# A minibinder against the GldM C-terminal domain

An arginine projecting from a loop was the landmark of this site on the target, the gliding motility-associated protein GldM C-terminal domain-containing protein. A 66-residue minibinder met it with acidic side chains and laid a strand along the neighbouring backbone. All structures and outcomes here reflect a computational model's view of the interface, and none was measured in a laboratory.

Target sequence: MKNVSRKYLLLICFISILCQSQEIIKRQGFAVSVNAKFLEASMTKEEFKTATFGVHSFYPEMVGRVGLKGFTVKYTGQKEIVIKGNKLTDVALRGLSKLKRGDQITIYDAISKPDGNYLVEIRYPMIITIL

Starting binder: MKPYYLIVFYDKDGDNSDSVQILAEKYESMSEKEQDEYIEKDLKEFVKDYGLDPNEEYDYKVYRAN

Modelled complex:
Amino acid sequence: MKNVSRKYLLLICFISILCQSQEIIKRQGFAVSVNAKFLEASMTKEEFKTATFGVHSFYPEMVGRVGLKGFTVKYTGQKEIVIKGNKLTDVALRGLSKLKRGDQITIYDAISKPDGNYLVEIRYPMIITIL
Amino acid sequence: MKPYYLIVFYDKDGDNSDSVQILAEKYESMSEKEQDEYIEKDLKEFVKDYGLDPNEEYDYKVYRAN
């Protein structure tokens, strides 16, 4: 016969485990940024070629540093290109060279590094029109 | 949304980057020395958090946005 204390202790341990698993907080107010612009922008191919990729937070008071570990780039008329890290690959640079004025770059599926107890989701894509 | 600065830290290989935001009002109220110290502190934390070589120089970009 199990001791009543053991049952209570096991229940407390189970509740504690569930509480700890809820410490990761999903955050939704983030957009990928290109030279600190987000959502929609226009720029030349040269500006995009040398751009700095980052993360914009719509609620900056709630976060510290937010990491960018990767994203997907889609050029008009081309297959998507998955980028790990924050630097355009040779494939992405070659695809960029083919774009013309008025073509678009869409950036999406950005991947973040967790910030402590937070799981950051970079939900908002960016659309860039080539000048 | 109120104006802010976006500061992006990155390593040279492009493997890692962090973004941090600070309200423009707060950042601009700092002296130049205080601004440099603020950025240096965050840069050191970036280097430590990603296990980067602390003897290397790392670039960052500062943007005033919105």
């Amino acid at each position: 016969m199990k001791n009543v204390s053991r049952k209570y202790l096991l229940l407390i341990c189970f509740i504690s485990i569930l509480c700890q698993s809820q410490e990761i907080i999903k955050r939704q107010g983030f957009a990928v940024s290109v030279n600190a612009k987000f959502l929609e922008a226009s720029m030349t191919k040269e500006e995009f070629k040398t751009a700095t990729f980052g993360v914009h937070s719509f609620y900056p008071e709630m976060v510290g540093r937010v990491g960018l570990k990767g994203f997907t780039v889609k050029y008009t008329g081309q297959k998507e290109i998955v980028i790990k890290g924050n630097k355009l690959t040779d494939v992405a640079l070659r695809g960029l060279s083919k774009l013309k004025r008025g073509d678009q770059i869409t950036i999406y599926d950005a991947i973040s590094k967790p910030d402590g107890n937070y799981l950051v989701e970079i939900r908002y894509p960016m659309i860039i029109t080539i000048l | 949304m109120k104006p802010y600065y976006l500061i992006v830290f990155y390593d040279k290989d492009g493997d890692n980057s962090d973004s941090v935001q600070i309200l423009a009002e707060k950042y601009e109220s700092m002296s130049e020395k205080e601004q440099d110290e603020y950025i240096e502190k965050d840069l050191k934390e970036f280097v430590k958090d990603y296990g980067l070589d602390p003897n290397e120089e790392y670039d960052y970009k500062v943007y005033r946005a919105n």

That arginine, target R65, formed salt bridges with binder D18, E45 and D49. On the binder's second strand, S17 and S19 made backbone hydrogen bonds to target L68 and V66, while the first and third strands covered target A36 and T52. Each step mutated the baseline, meaning the best binder design up to that point.

## Step 1: G14W+Q21T+E45R+Y50E

The sequence containing G14W+Q21T+E45R+Y50E was predicted to bind far more loosely than the starting baseline. Binder G14 had made a backbone hydrogen bond to target N86, Q21 had engaged target S57 and P60, E45 had paired with target R65, and Y50 had rested on target K113. The variant could not be placed reliably. Bulk in the loop and a positive charge facing the arginine were both plausible causes.

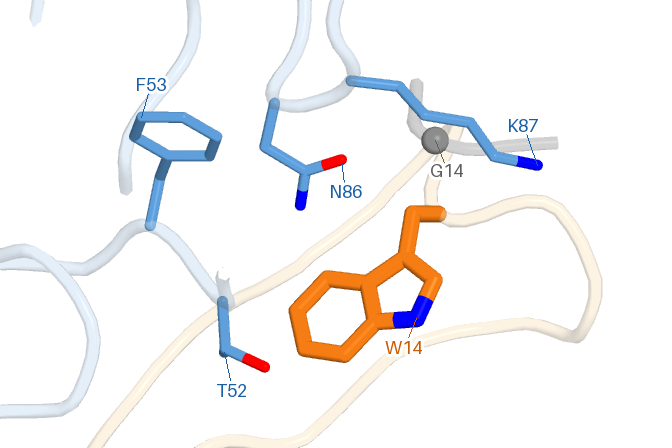
G14W is overlaid on the earlier pose near target T52, F53, N86 and K87, with the old side chain gray, the new one orange and target residues blue. Throughout, dashed lines are the polar contacts of just the one model drawn; only those that persist from model to model count as bonds in the text.

## Step 2: V8Q+Y10R+S19T

Applied to this binder, V8Q+Y10R+S19T was predicted to be highly detrimental to binding. Binder V8 and Y10 had lain against target T52, and binder S19 had hydrogen-bonded to the backbone of target V55. No dependable complex emerged. Threonine keeps serine's hydroxyl but adds a methyl group that may have crowded the site, although the other mutations could also have been responsible.

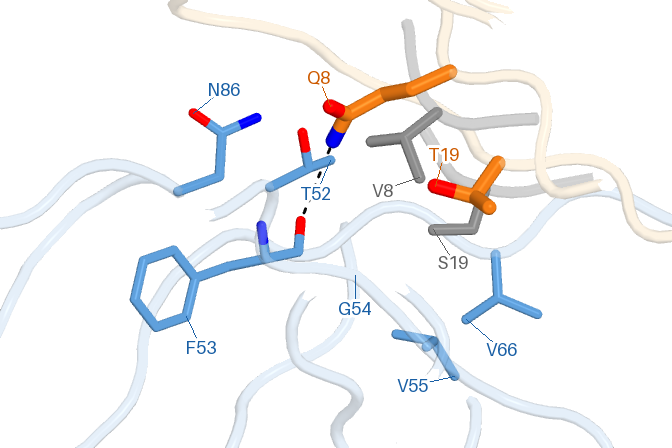
S19T and V8Q are shown with target T52, G54, V55 and V66.

## Step 3: L6A+D18F+D49L

When L6A+D18F+D49L was introduced, the modelled complex was weaker. Binder A6 only grazed target A36, where leucine had packed. Both aspartates gave up their salt bridges to target R65: F18 leaned on target R65 and V66 instead, and L49 on target K113 and D115. Elsewhere, binder D42 gained a salt bridge to the arginine, and binder S17 traded its hydrogen bond to target N86 for one to the backbone of target F53. The new contacts apparently did not repay those lost.

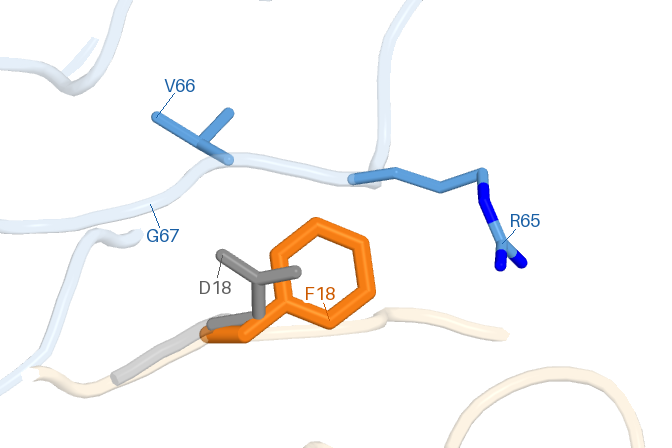
D18F is shown beside target R65, V66 and G67.

## Step 4: S19V

With S19V on the binder, predicted affinity fell sharply relative to the baseline. Serine had both nestled against target V55 and hydrogen-bonded to its backbone, whereas the variant had no well-defined binding mode. Valine is branched and lacks a hydroxyl, which suggested that this spot needed a small hydrogen-bonding side chain.

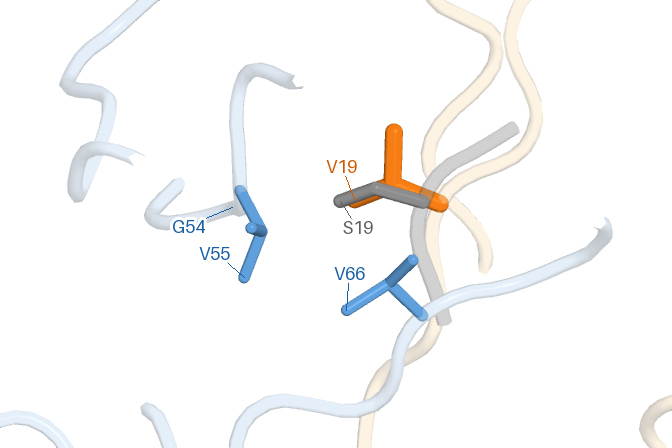
S19V is overlaid on the earlier pose beside target G54, V55 and V66.

## Step 5: S17D

The S17D variant, set against the baseline, was a much weaker binder in the prediction. Binder S17 had hydrogen-bonded to target N86 and packed against it, while pairing with the backbone of target L68. The variant's placement was uncertain. A carboxylate may have been hard to accommodate so near the target's backbone.

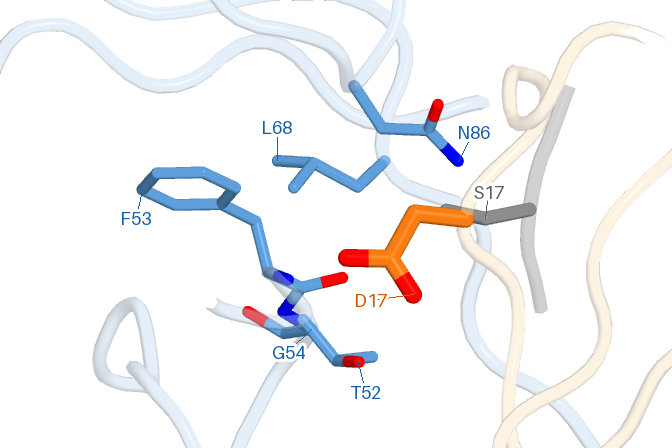
S17D is overlaid on the earlier pose among target F53, L68 and N86.

## Step 6: Y4N+V8T+G14A+S17V

After Y4N+V8T+G14A+S17V, the computed affinity was far lower. Binder Y4 had packed against and hydrogen-bonded to target H56, while the other mutated positions had met target T52, L68 and N86. With no trustworthy arrangement to inspect, the loss could not be assigned to any one mutation.

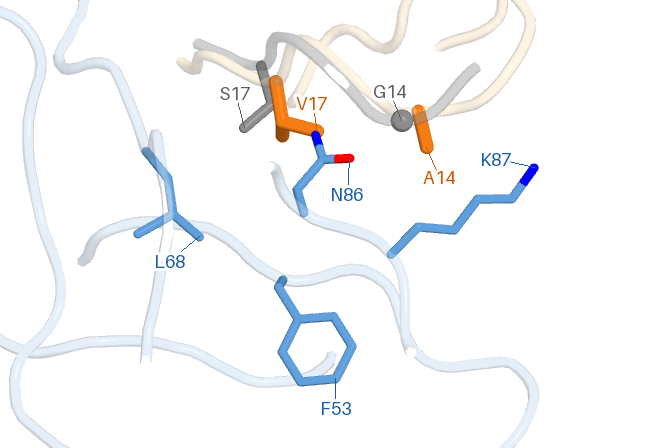
S17V and G14A are overlaid on the earlier pose near target F53, L68, N86 and K87.

## Step 7: Y4T+S17W+V20D

The sequence containing Y4T+S17W+V20D was expected to bind much more loosely. It removed the ring lying on target H56, put a bulky indole beside target N86, and replaced the valine supporting target R65. The binder found no settled position. An extra acid near the arginine evidently could not rescue this combination.

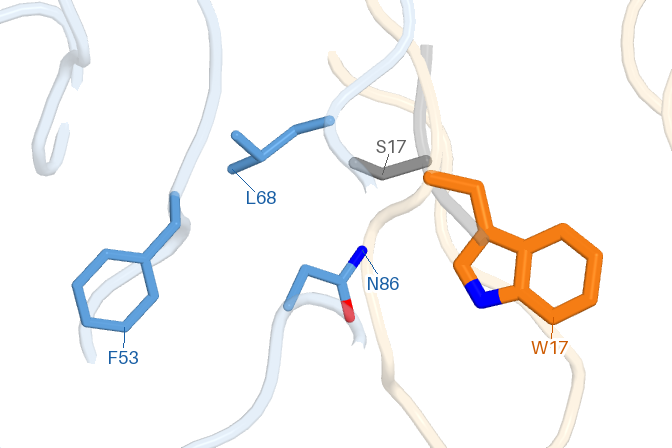
S17W is overlaid on the earlier pose beside target F53, L68 and N86.

## Step 8: M1Q+D15W+S19D

In this binder, M1Q+D15W+S19D was predicted to be severely detrimental to binding. Binder M1 had touched target H56, F58 and P60, and the backbone of binder D15 had bonded to target K69. The new contacts could not be established. Given the earlier S19V result, losing the serine beside target V55 was a reasonable suspect.

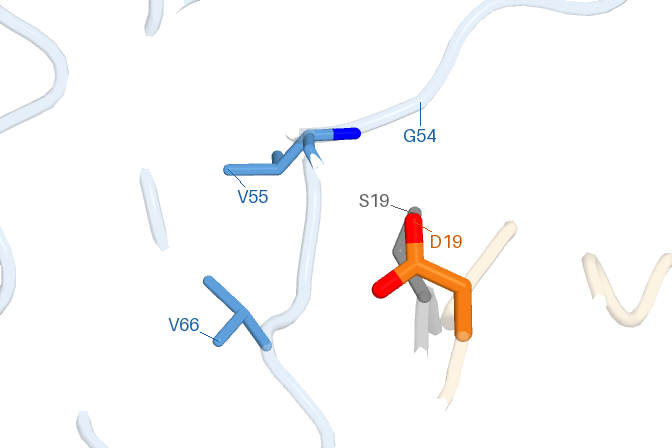
S19D is overlaid on the earlier pose next to target G54, V55 and V66.

## Step 9: G14N

When G14N was introduced, the predicted complex was far weaker. The backbone hydrogen bond from binder G14 to target N86 gave way to an uncertain interface. Glycine readily adopts backbone angles that are costlier for other residues, so the loop may have depended on it, consistent with the combinations containing G14W and G14A.

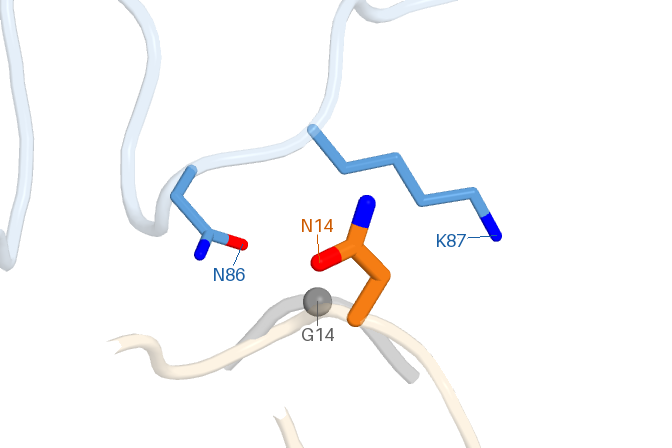
G14N is shown with target N86 and K87.

## Step 10: S17A

With S17A on the binder, modelled affinity decreased greatly relative to the baseline. Alanine removed only the hydroxyl that had bonded to target N86, yet no convincing complex remained. Small size alone therefore seemed insufficient here.

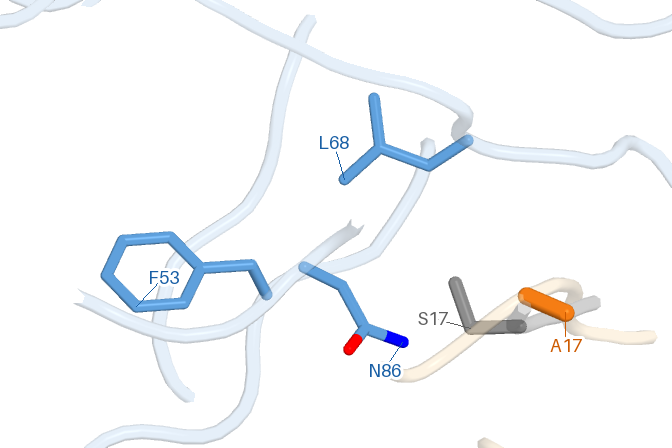
S17A is overlaid on the earlier pose near target F53, L68 and N86.

## Step 11: Y4L+Q21N+F46K

Set against the baseline, Y4L+Q21N+F46K was predicted to be a far weaker binder. Leucine could not supply tyrosine's hydrogen bond to target H56, asparagine shortened the reach toward target S57, and lysine put a positive charge where phenylalanine had brushed target R65. Any of these might have mattered, but the variant's geometry was unresolved. The starting design remained the baseline.

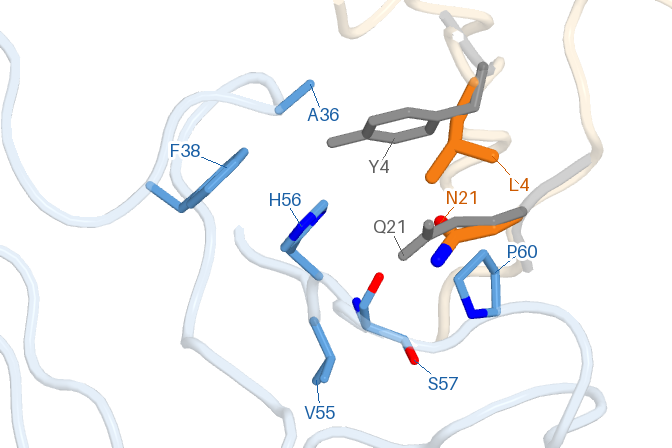
Q21N and Y4L are overlaid on the earlier pose near target H56, S57 and P60.

## Step 12: Y63F

After Y63F, the predicted affinity was higher. Binder Y63 had hydrogen-bonded to target N35 and T52. Phenylalanine surrendered those bonds, kept the packing against target N35 and A36, and extended it to T52. Binder S17 also gained a hydrogen bond to the backbone of target L68. The tyrosine hydroxyl may have cost more to strip of water than its bonds returned. Y63F entered the baseline.

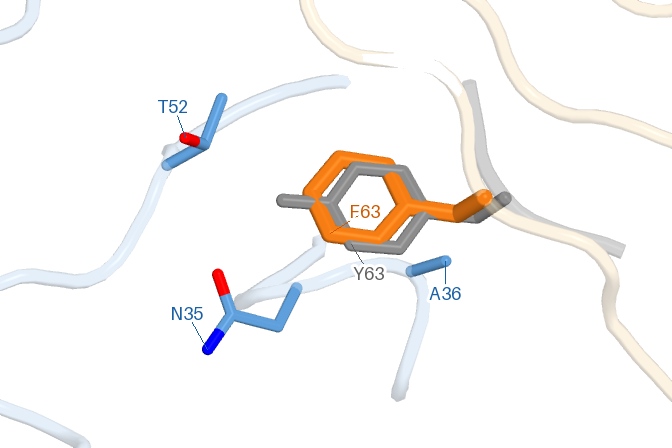
Y63F is shown against target N35, A36 and T52.

## Step 13: L6E

The sequence containing L6E was predicted to bind about as tightly as the baseline. Glutamate preserved leucine's packing against target A36 and added a hydrogen bond to target S33, perhaps just offsetting the cost of partly burying a charge. The baseline was unchanged.

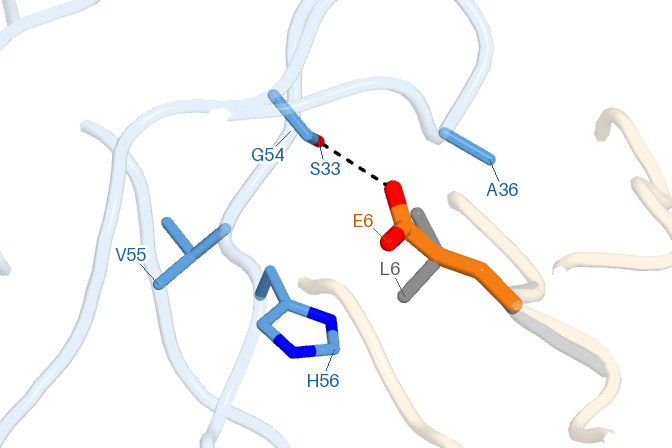
L6E is shown near target S33, A36 and H56.

## Step 14: L6E+Y10S+D59E

Applied to the baseline, L6E+Y10S+D59E was predicted to benefit binding. Binder E6 again bonded to target S33. Binder Y10, which by now only skimmed target T52 and N86, became a serine hydrogen-bonded to N86. Binder D59 had lacked a stable partner, but the longer glutamate formed a salt bridge with target K87. Since L6E alone had been neutral, the gain probably involved one or both of the other mutations. All three were carried forward.

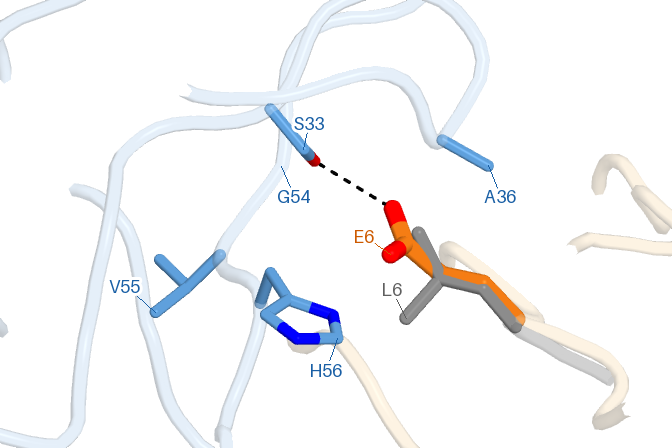
L6E, as part of this combination, is shown near target S33, A36 and H56.

## Step 15: D42L+F46M+V47I+Y60R

When D42L+F46M+V47I+Y60R was introduced, the modelled complex was tighter. Binder M46 settled against target R65, which phenylalanine had hardly reached. Binder position 42 stayed at the arginine's fringe, and positions 47 and 60 still made no lasting target contact. Meanwhile, binder F9 lost its packing against the arginine, and binder S17 its backbone-to-backbone bond with target L68. Flexible methionine may have fitted the arginine better, but effects within the binder's fold were also possible. The whole set joined the baseline.

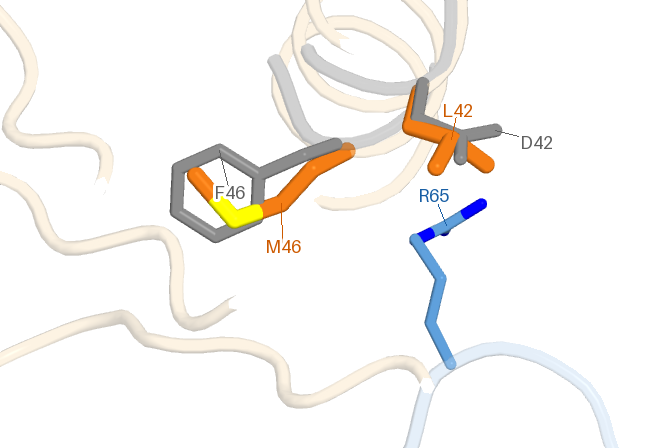
F46M and D42L are shown around target R65.

## Step 16: S17Y

With S17Y on the binder, computed affinity dropped far below the baseline. Serine had tucked against target N86 and bonded to the backbone of target L68, while the variant could not be positioned with confidence. Tyrosine's hydroxyl sits at the end of a large ring, presumably too far out to substitute.

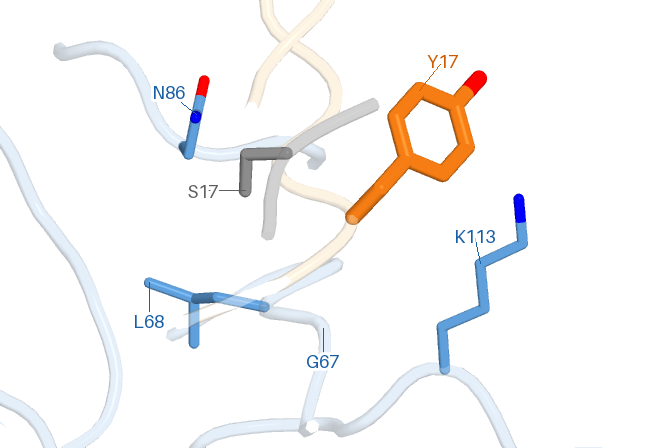
S17Y is shown with target G67, L68, N86 and K113.

## Step 17: Q21H+E45R+K61E

The Q21H+E45R+K61E variant was a weaker predicted binder than the baseline and was not kept. Binder Q21 had hydrogen-bonded to target H56 and the backbone of S57, whereas histidine bonded to the backbone of target V55 and left target P60. E45R replaced a salt bridge with a like charge close to target R65, and binder M46 lost its contact there. Binder E61 lay on target T52 as lysine had. Repulsion was a likely contributor, though it was not tested alone.

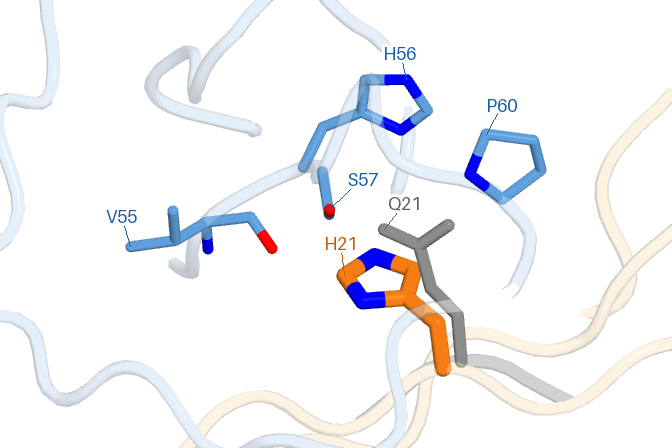
Q21H is shown beside target V55, H56, S57 and P60.

## Step 18: L42I

After L42I, the expected affinity was about the same. Isoleucine packed against target R65, which leucine had only brushed, but the closer contact brought no evident benefit. The baseline kept leucine.

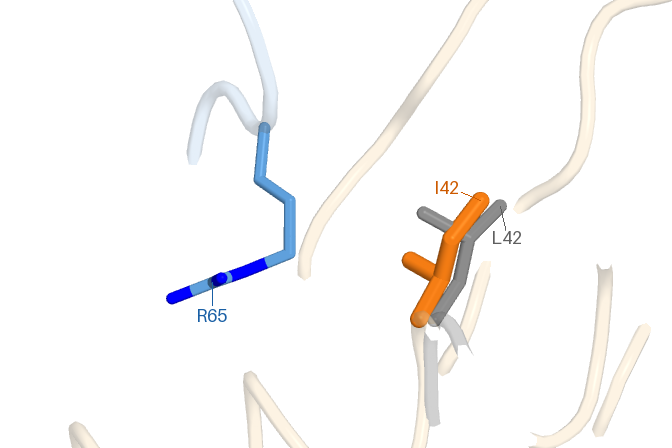
L42I is shown next to target R65.

## The resulting design

The best design came from step 15 and carried L6E+Y10S+D42L+F46M+V47I+D59E+Y60R+Y63F. It was predicted to bind far better than the starting binder, with a confidently modelled interface.

Final binder: MKPYYEIVFSDKDGDNSDSVQILAEKYESMSEKEQDEYIEKLLKEMIKDYGLDPNEEYERKVFRAN

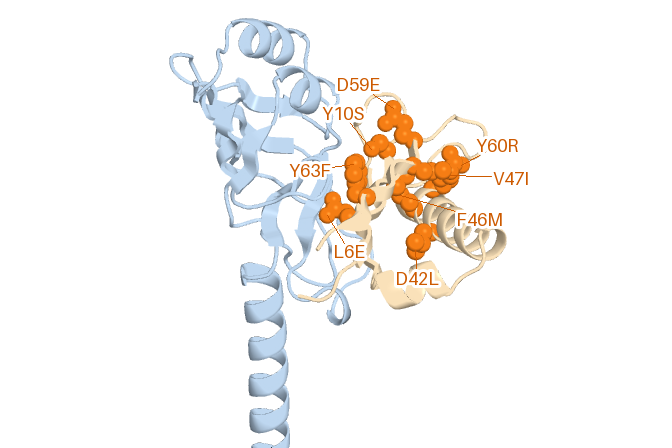
The whole final complex is shown with the target pale blue, the binder pale orange and the side chains that differ from the start as orange spheres.

## What this target wanted from a binder

The predictions favored a loop and strand fitted closely to the target's backbone, with glycine at binder position 14 and serines at 17 and 19. Every variant that replaced one of these, alone or in combination, fared far worse.

Around target R65, they favored acids at binder positions 18, 45 and 49, with nonpolar support from V20 and M46. The best design also kept binder Y4 and Q21 by target H56, and used binder S10 and E59 to reach target N86 and K87, although all these preferences rested on combined mutations. The one gain traced to a single mutation was phenylalanine in place of tyrosine at binder position 63, against target N35, A36 and T52.

The predictions argued against adding a side chain at binder position 14, enlarging either key serine or removing its hydroxyl, and exchanging the acids paired with target R65 for nonpolar or positive residues.